Client: The target is PTS fructose transporter subunit IIB, from Bacillota.

Target sequence: MMIVAVTGCMMGIAHSHMAAAALKKIAEGRGFQIAVEVQGGIGISYELKPEDIEKADLVIIASDIKIKKEDRFAGKPVCKVKVAEAVKQPGRVLDKGLELLNKWRKDK

Starting minibinder: SRRLKRGLRELEAASPFPEDAEDVEEWLEEMKNDPDGRELVRSVIEFIRENKTDDERERRFGKAFIRVLEAFLQ

Structure prediction before any mutation:
């Protein structure tokens, strides 16, 4: 399973990096592949590669802002949460995303 | 600790956003009480080191952030 994620916060850099690291750690600990992009007031960092987006089974957007380039995820299941939830409860965020993916696959 | 306090001041100076240092301090207090907290802190260090950036402001922030986190870990 391949997951792509975007973390975003307009009011600082720290929370988006903490969320990115937390999501990466929890997903890898469960045996998933994951790539995480960070967006914020200084722009886009660690921008997701098109091949990773294409392979992605699930998209997680953990952001307090409307992210740029959201159209890249058209046609994929997208789980949206706040950045603080990904920092504090990354396991719960991943569970929500997996539940959303499961429902999305059943509705196809 | 004195090393942690110095690191937080350096982080504040390295960030264009005044809230970052306070947010990190609050987060580290939460990590102190979390049974997985030290490993979560290490994961941020690993993320920054593994994910290169061309933005000088982000490089400066990342270096200062790592220093704070290392001071927290010891």
């Amino acid at each position: 399973m391949m997951i792509v994620a975007v973390t975003g916060c307009m009011m600082g850099i720290a929370h988006s990096h903490m969320a990115a690291a937390a999501l990466k750690k929890i997903a890898e600990g469960r045996g998933f592949q994951i790539a995480v992009e960070v967006q914020g007031g200084i722009g886009i960092s660690y921008e997701l590669k098109p091949e990773d987006i294409e392979k992605a089974d699930l998209v997680i957007i953990a952001s307090d802002i409307k992210i740029k380039k959201e159209d890249r995820f058209a046609g994929k299941p997208v789980c949206k949460v706040k950045v603080a939830e990904a920092v504090k409860q990354p396991g719960r965020v991943l569970d929500k995303g997996l539940e959303l993916l499961n429902k999305w696959r059943k509705d196809k | 600790s004195r090393r942690l306090k110095r690191g937080l001041r350096e982080l504040e100076a390295a960030s264009p956003f005044p809230e970052d240092a306070e947010d990190v301090e609050e987060w580290l207090e939460e990590m102190k009480n979390d049974p997985d907290g030290r490993e979560l802190v290490r994961s941020v260090i690993e993320f920054i080191r593994e994910n290169k950036t061309d933005d000088e402001r982000e490089r400066r922030f990342g270096k200062a952030f790592i220093r704070v986190l290392e001071a927290f870990l010891q």

Consultant: All structures and binding outcomes here are computer predictions, not measurements.

Client: In the first round, is binding preserved, improved, or reduced following F17W in the binder?

Consultant: Predicted binding is reduced. F17 sits in a loop and packs against the target's M11, G12, I13, G41 and I42. With tryptophan there is no reliable pose, perhaps because the larger ring fits this glycine-rich surface poorly. The starting design remains the current lead.

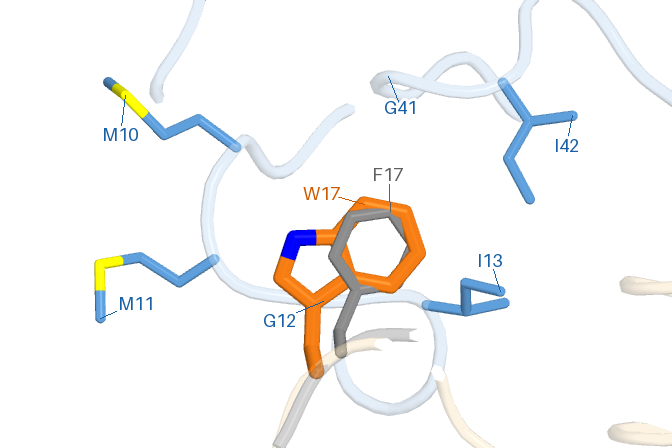
F17W beside target M11, G12, I13, G41 and I42, with the old side chain gray, the new one orange and target residues blue. Dashes in these pictures mark polar contacts in a single prediction; the text counts only contacts that most of the models share.

Client: Is the E19D and F61M variant affinity-enhancing, affinity-reducing, or neutral?

Consultant: Affinity-reducing, as predicted. E19, in helix 2, only grazes target M11, while F61, in helix 4, rests on target I13 and A14. The variant cannot be placed with confidence. Trading a flat ring for flexible methionine may loosen the packing, but the two effects cannot be separated.

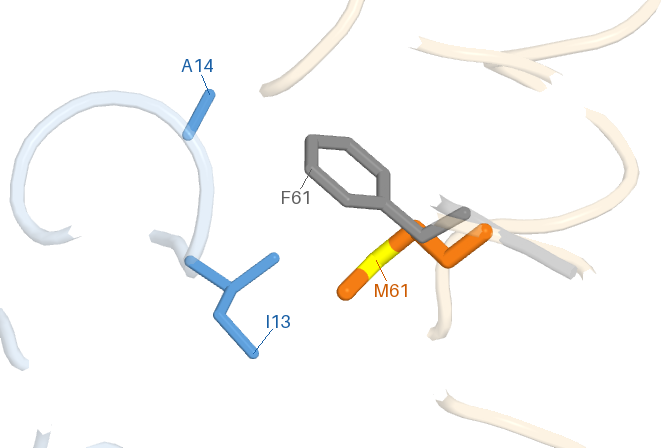
F61M with target I13 and A14.

Client: Does D20F weaken the interaction?

Consultant: Yes, it is predicted to weaken it greatly. D20, in helix 2, packs on target G12, I13 and A14 and hydrogen-bonds to the backbone of I13 and A14. A carboxylate suits backbone NH groups, whereas phenylalanine offers bulk and no such bonds. That probably explains why no convincing pose emerges.

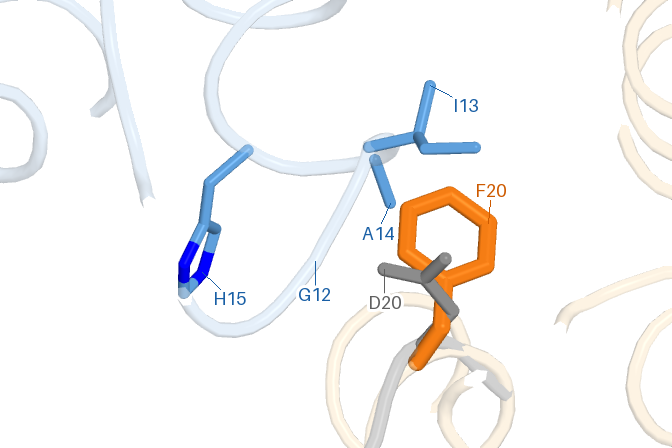
D20F laid onto the earlier design's pose, with target G12, I13, A14 and H15.

Client: Would F17L with D20K improve, impair, or maintain binding?

Consultant: It likely impairs binding, and the predicted pose is uncertain. Leucine removes the ring lying against the target's loops, and lysine puts a hydrogen-bond donor where aspartate appears to serve as an acceptor. Either could be responsible.

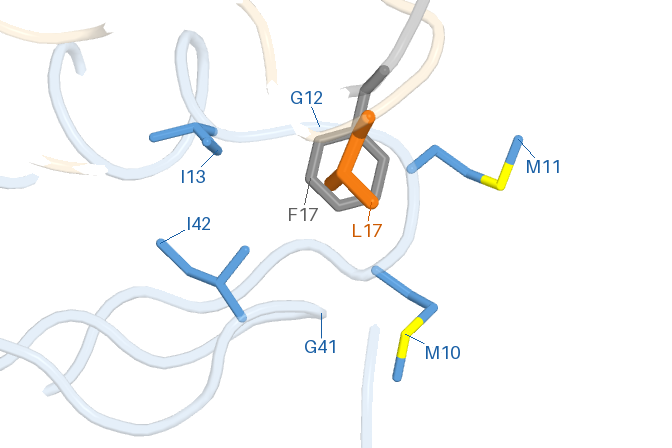
F17L laid onto the earlier design's pose, near target M11, G12, I13, G41 and I42.

Client: What happens to binding after E58A and F61Y?

Consultant: It is predicted to fall, with no dependable pose. E58, in helix 4, hydrogen-bonds to target H17, S45 and Y46 and packs on I42. Alanine cannot make those side-chain bonds, and tyrosine brings a hydroxyl to the nonpolar contact with target I13 and A14. Both may contribute.

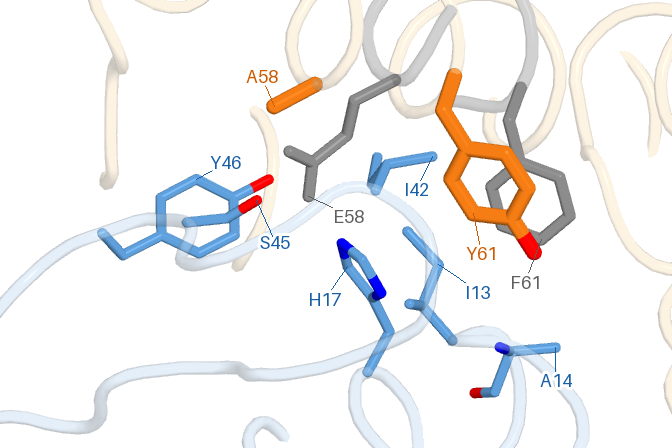
F61Y and E58A with target I13, A14, H17, I42, S45 and Y46.

Client: How would you classify E39M with F47K?

Consultant: Strongly affinity-reducing in the prediction, which cannot settle on a pose. Both sit in helix 3. E39 forms a salt bridge with target K25, and F47 packs among target H17, A20, A21, K24 and Y46. Methionine gives up the charge pairing, while lysine replaces a well-packed ring with a positive charge near K24, a plausible mismatch.

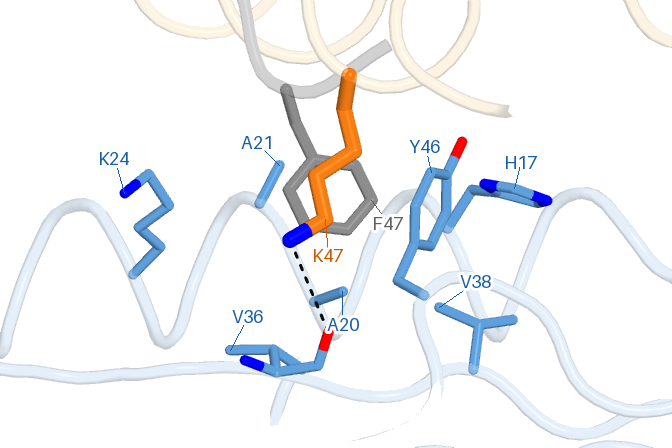
F47K with target H17, A20, A21, K24 and Y46.

Client: Do E19Q and F65R weaken the interaction?

Consultant: Yes, the expected weakening is large, and no trustworthy pose remains. E19 has just its glancing contact with target M11, but F65, in helix 4, covers target A14 and M18. Arginine on that nonpolar patch is the likelier problem, though this round does not isolate it.

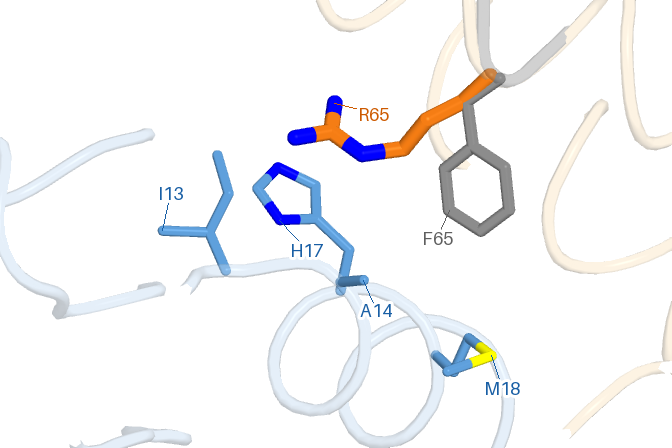
F65R with target I13, A14, H17 and M18.

Client: What is your estimate for N51H with F61Y?

Consultant: It likely impairs binding, and again the modelled placement is unreliable. N51, in the loop after helix 3, packs on target Y46, where histidine would be bulkier. F61Y, facing target I13 and A14, recurs in another unfavorable pair, which casts suspicion on it without settling the matter.

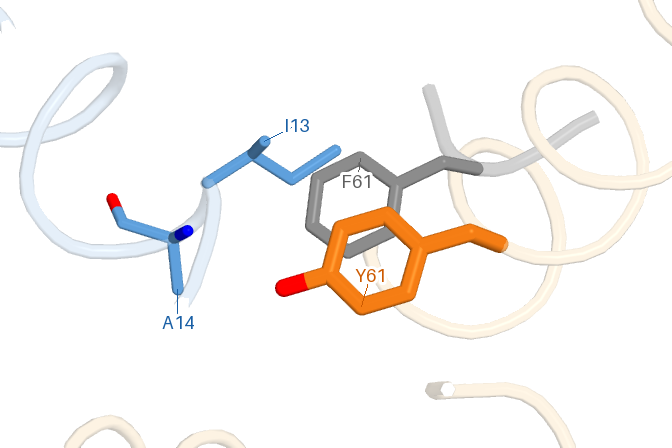
F61Y with target I13 and A14.

Client: Is binding preserved, improved, or reduced following F47I?

Consultant: Greatly reduced, by prediction, with no clear pose. Isoleucine keeps the position hydrophobic, so that property alone seems insufficient. A shorter, branched side chain probably cannot span the surface from target H17 to K24 and Y46 as the ring does.

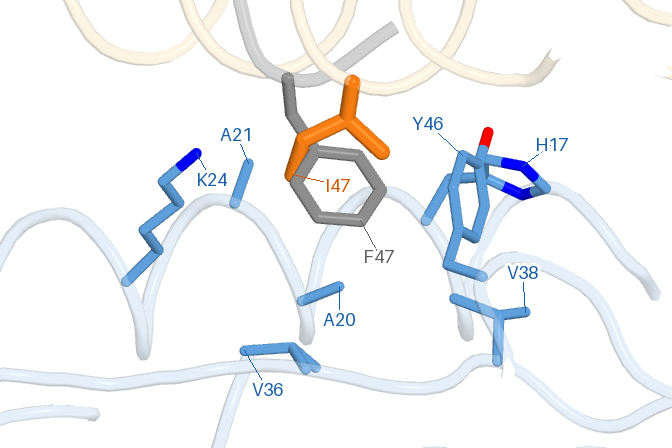
F47I with target H17, A20, A21, K24 and Y46.

Client: Which class does W27F with T53S fall into?

Consultant: Predicted affinity-enhancing, and it becomes the current lead. In helix 2, W27 packs on target M18, whereas F27 reaches both M18 and V87. The loop residue S53 brushes target S45 as well as the Y46 that T53 grazed. Binder L40 gains contact with target A22, and binder E58 packs on H17 but loses its hydrogen bond to Y46. The smaller ring may seat better on this nonpolar patch, though the credit belongs to the pair.

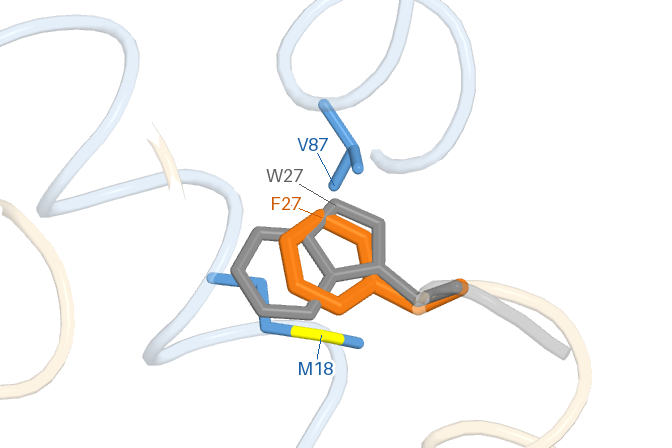
W27F with target M18 and V87.

Client: Does the binder substitution A13G weaken the interaction?

Consultant: No, the predicted interaction tightens greatly, making this the current lead. Position 13 lies in helix 1, and neither alanine nor glycine touches the target consistently. Binder D55 picks up target I42, and binder E19 leaves M11. These small changes do not explain so large a gain.

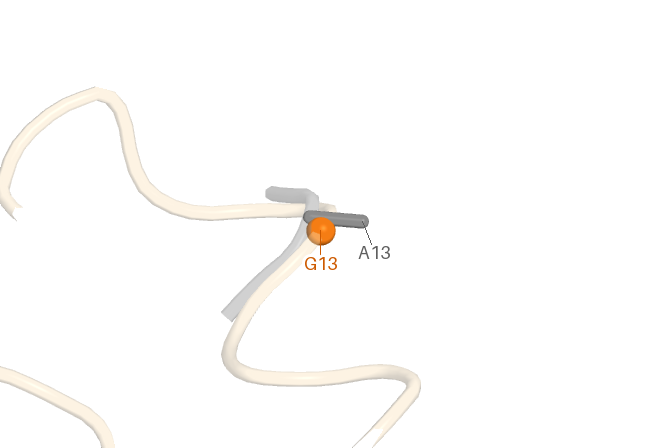
A13G, with no target residue close enough to be drawn.

Client: Would N51V with R57K improve, impair, or maintain binding?

Consultant: It likely impairs binding severely, with no credible pose predicted. In the current lead, N51 packs on target Y46 and shares a backbone hydrogen bond with it, while R57, in helix 4, packs on target I42. Branched valine might distort the loop, and lysine lacks arginine's broad, flat end. Their shares are unknown.

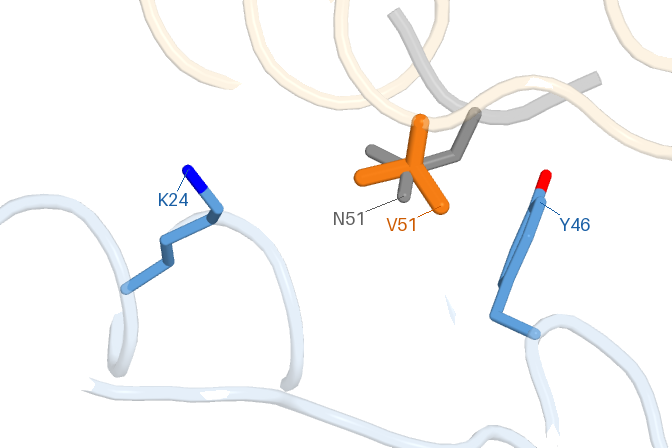
N51V with target K24 and Y46.

Client: How does binding respond to F17S?

Consultant: The prediction is a large reduction. Serine keeps contact with target M11 but lets go of G12, I13, G41 and I42. Binder P16 now touches I13 and E58 regains its bond to Y46, but binder D20, V44 and E58 lose packing on I13, M18 and H17, respectively. A small polar side chain apparently leaves too much of the ring's site empty.

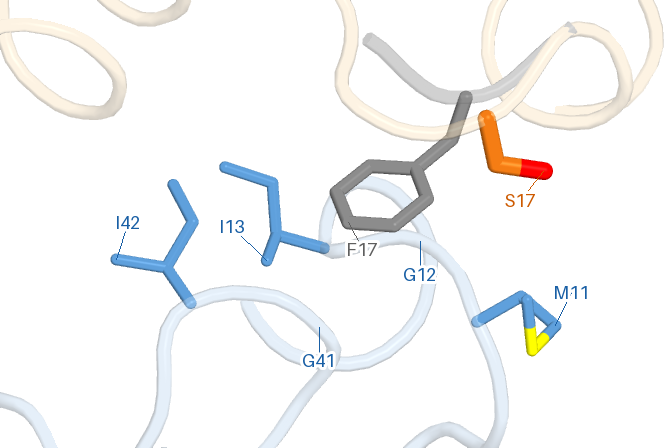
F17S with target M11, G12, I13, G41 and I42.

Client: Is K52T affinity-enhancing, affinity-reducing, or neutral?

Consultant: Affinity-reducing in the model. K52, a loop residue, only skims target Y46, and threonine makes no lasting contact. The pose shifts: binder D23, F27 and E30 gain contacts with target G12, A14 and H15, respectively, while F17 loses G12 and I13 and D20 loses G12. Those losses may account for the decline, but why the binder moves is unclear.

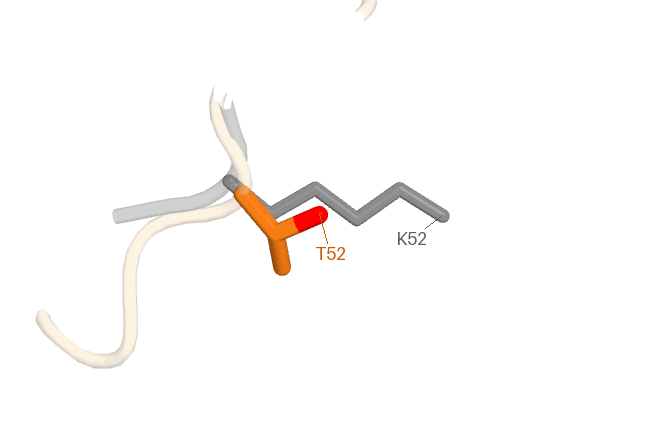
K52T with the old binder laid onto the new pose and no target residue close enough to be drawn.

Client: Do E39D and S43A weaken the interaction?

Consultant: No, it is predicted to tighten, and both substitutions enter the current lead. Both helix 3 positions face target K25. The shorter D39 only grazes it where E39 packed against it, and A43 retains the packing of S43. Alanine favors a helix and may suit the lysine's hydrocarbon stem, but the contacts show no clear source for the gain, and neither substitution appears alone.

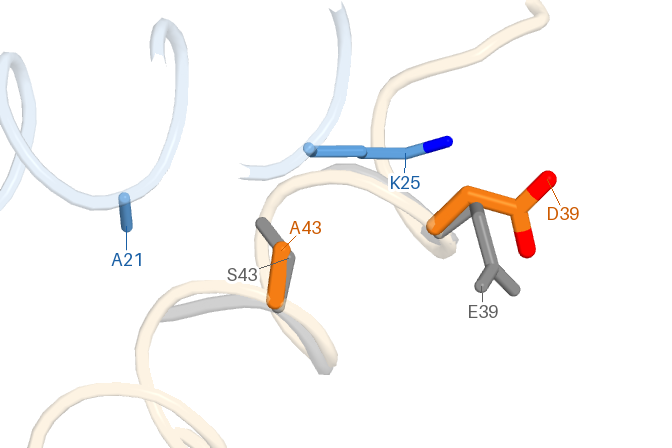
S43A and E39D with target A21 and K25.

Client: What do you estimate for F17S with E30D?

Consultant: It likely impairs binding. S17 touches only target M11, in place of G12, I13, G41 and I42. In helix 2, E30 forms a salt bridge with target K88, which the shorter aspartate hardly reaches. Binder P16 gains I13 and I42, but binder D20 loses its packing on I13 and F65 loses A14. Either substitution could contribute to the predicted loss.

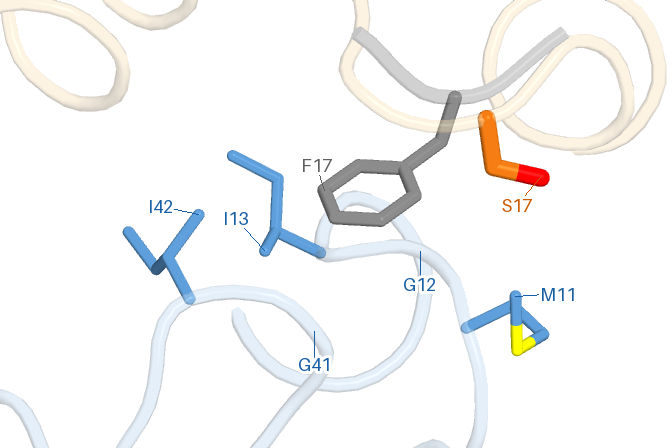
F17S with target M11, G12, I13, G41 and I42.

Client: Is binding preserved, improved, or reduced following F17L and D20W?

Consultant: Sharply reduced in the prediction. L17 retains only target I42, and W20 packs on I13 and I42 without aspartate's backbone hydrogen bonds. The binder shifts, so its F27, E30 and L40 gain target A14, H15 and M18 but lose V87, the K88 salt bridge and A22. Added hydrophobic bulk seems a poor replacement for the original ring and carboxylate.

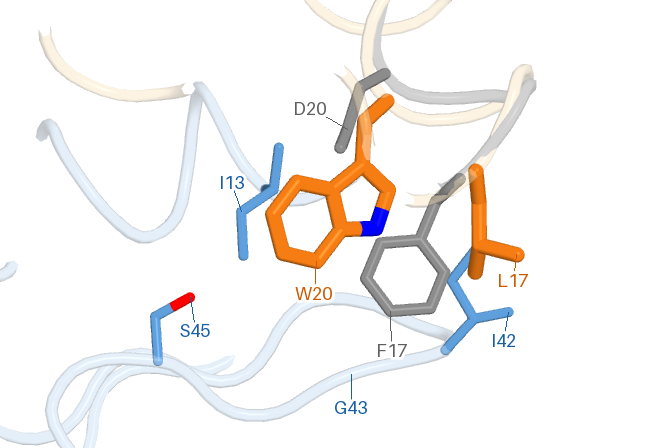
D20W and F17L, with the old binder laid onto the new pose, near target I13, I42, G43 and S45.

Client: How would you classify R57L with F65W?

Consultant: Predicted to be strongly affinity-reducing. R57 packs on target I42, whereas leucine makes only faint contact with I13 and I42. W65 keeps target A14 and M18 and adds H17, so touching more of the target is no guarantee of a gain. Lost packing at 57 or crowding at 65 could be the cause.

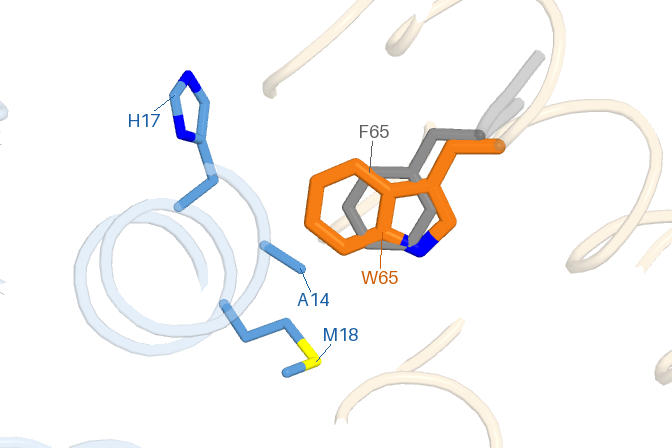
F65W with target A14, H17 and M18.

Client: Does F17S by itself weaken the current lead's interaction?

Consultant: Yes, the predicted interaction weakens. Serine just grazes target M11 and G12, giving up the ring's packing on G12, I13, G41 and I42. Binder P16 gains I13 and I42 and binder D23 hydrogen-bonds to H15, while F65 loses A14. The new contacts apparently fail to compensate. Since F17S is costly without E30D, the earlier pair says little about position 30.

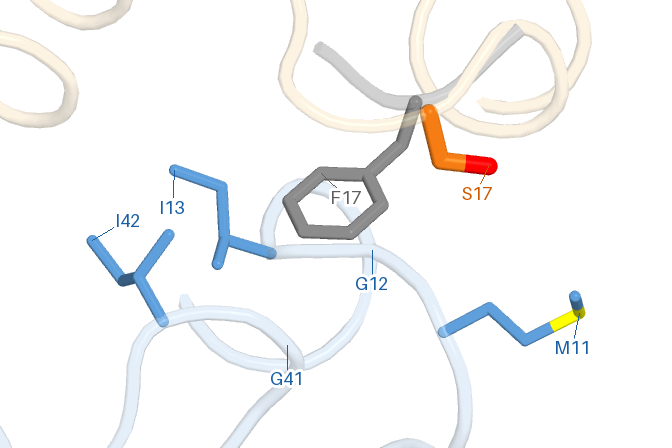
F17S with target M11, G12, I13, G41 and I42.

Client: Which design is best overall?

Consultant: The one carrying A13G, W27F, E39D, S43A and T53S. Its modelled interface is confident, and its predicted binding is far better than the starting design's.

Final sequence: SRRLKRGLRELEGASPFPEDAEDVEEFLEEMKNDPDGRDLVRAVIEFIRENKSDDERERRFGKAFIRVLEAFLQ

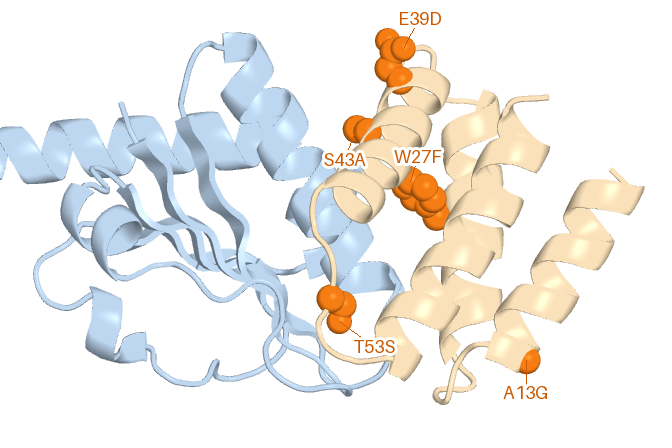
The final complex, with the target pale blue, the binder pale orange and side chains that differ from the start shown as orange spheres.

Client: What does this target want from a binder?

Consultant: The predictions favor phenylalanine at binder position 17, against target G12, I13, G41 and I42, and at 47, against H17, A20, A21, K24 and Y46. They also favor aspartate at 20, bonding to the target backbone at I13 and A14. Single substitutions support all three.

With less direct evidence, they favor binder F27, F61 and F65 over the target's nonpolar I13, A14, M18 and V87, and binder L40, A43 and V44 along the target helix from M18 to K25. Binder E30 and E50 pair with target K88 and K24, while binder N51, R57 and E58 hold the region of I42, S45 and Y46. Glycine at 13 and lysine at 52 are preferred for reasons the contacts leave open.

The predictions argue against enlarging or shrinking the ring at 17, using isoleucine at 47, or putting an aromatic at 20. Paired substitutions also caution against positive charges at 20, 47 and 65. Shape and hydrogen bonding appear to matter more than extra hydrophobic bulk.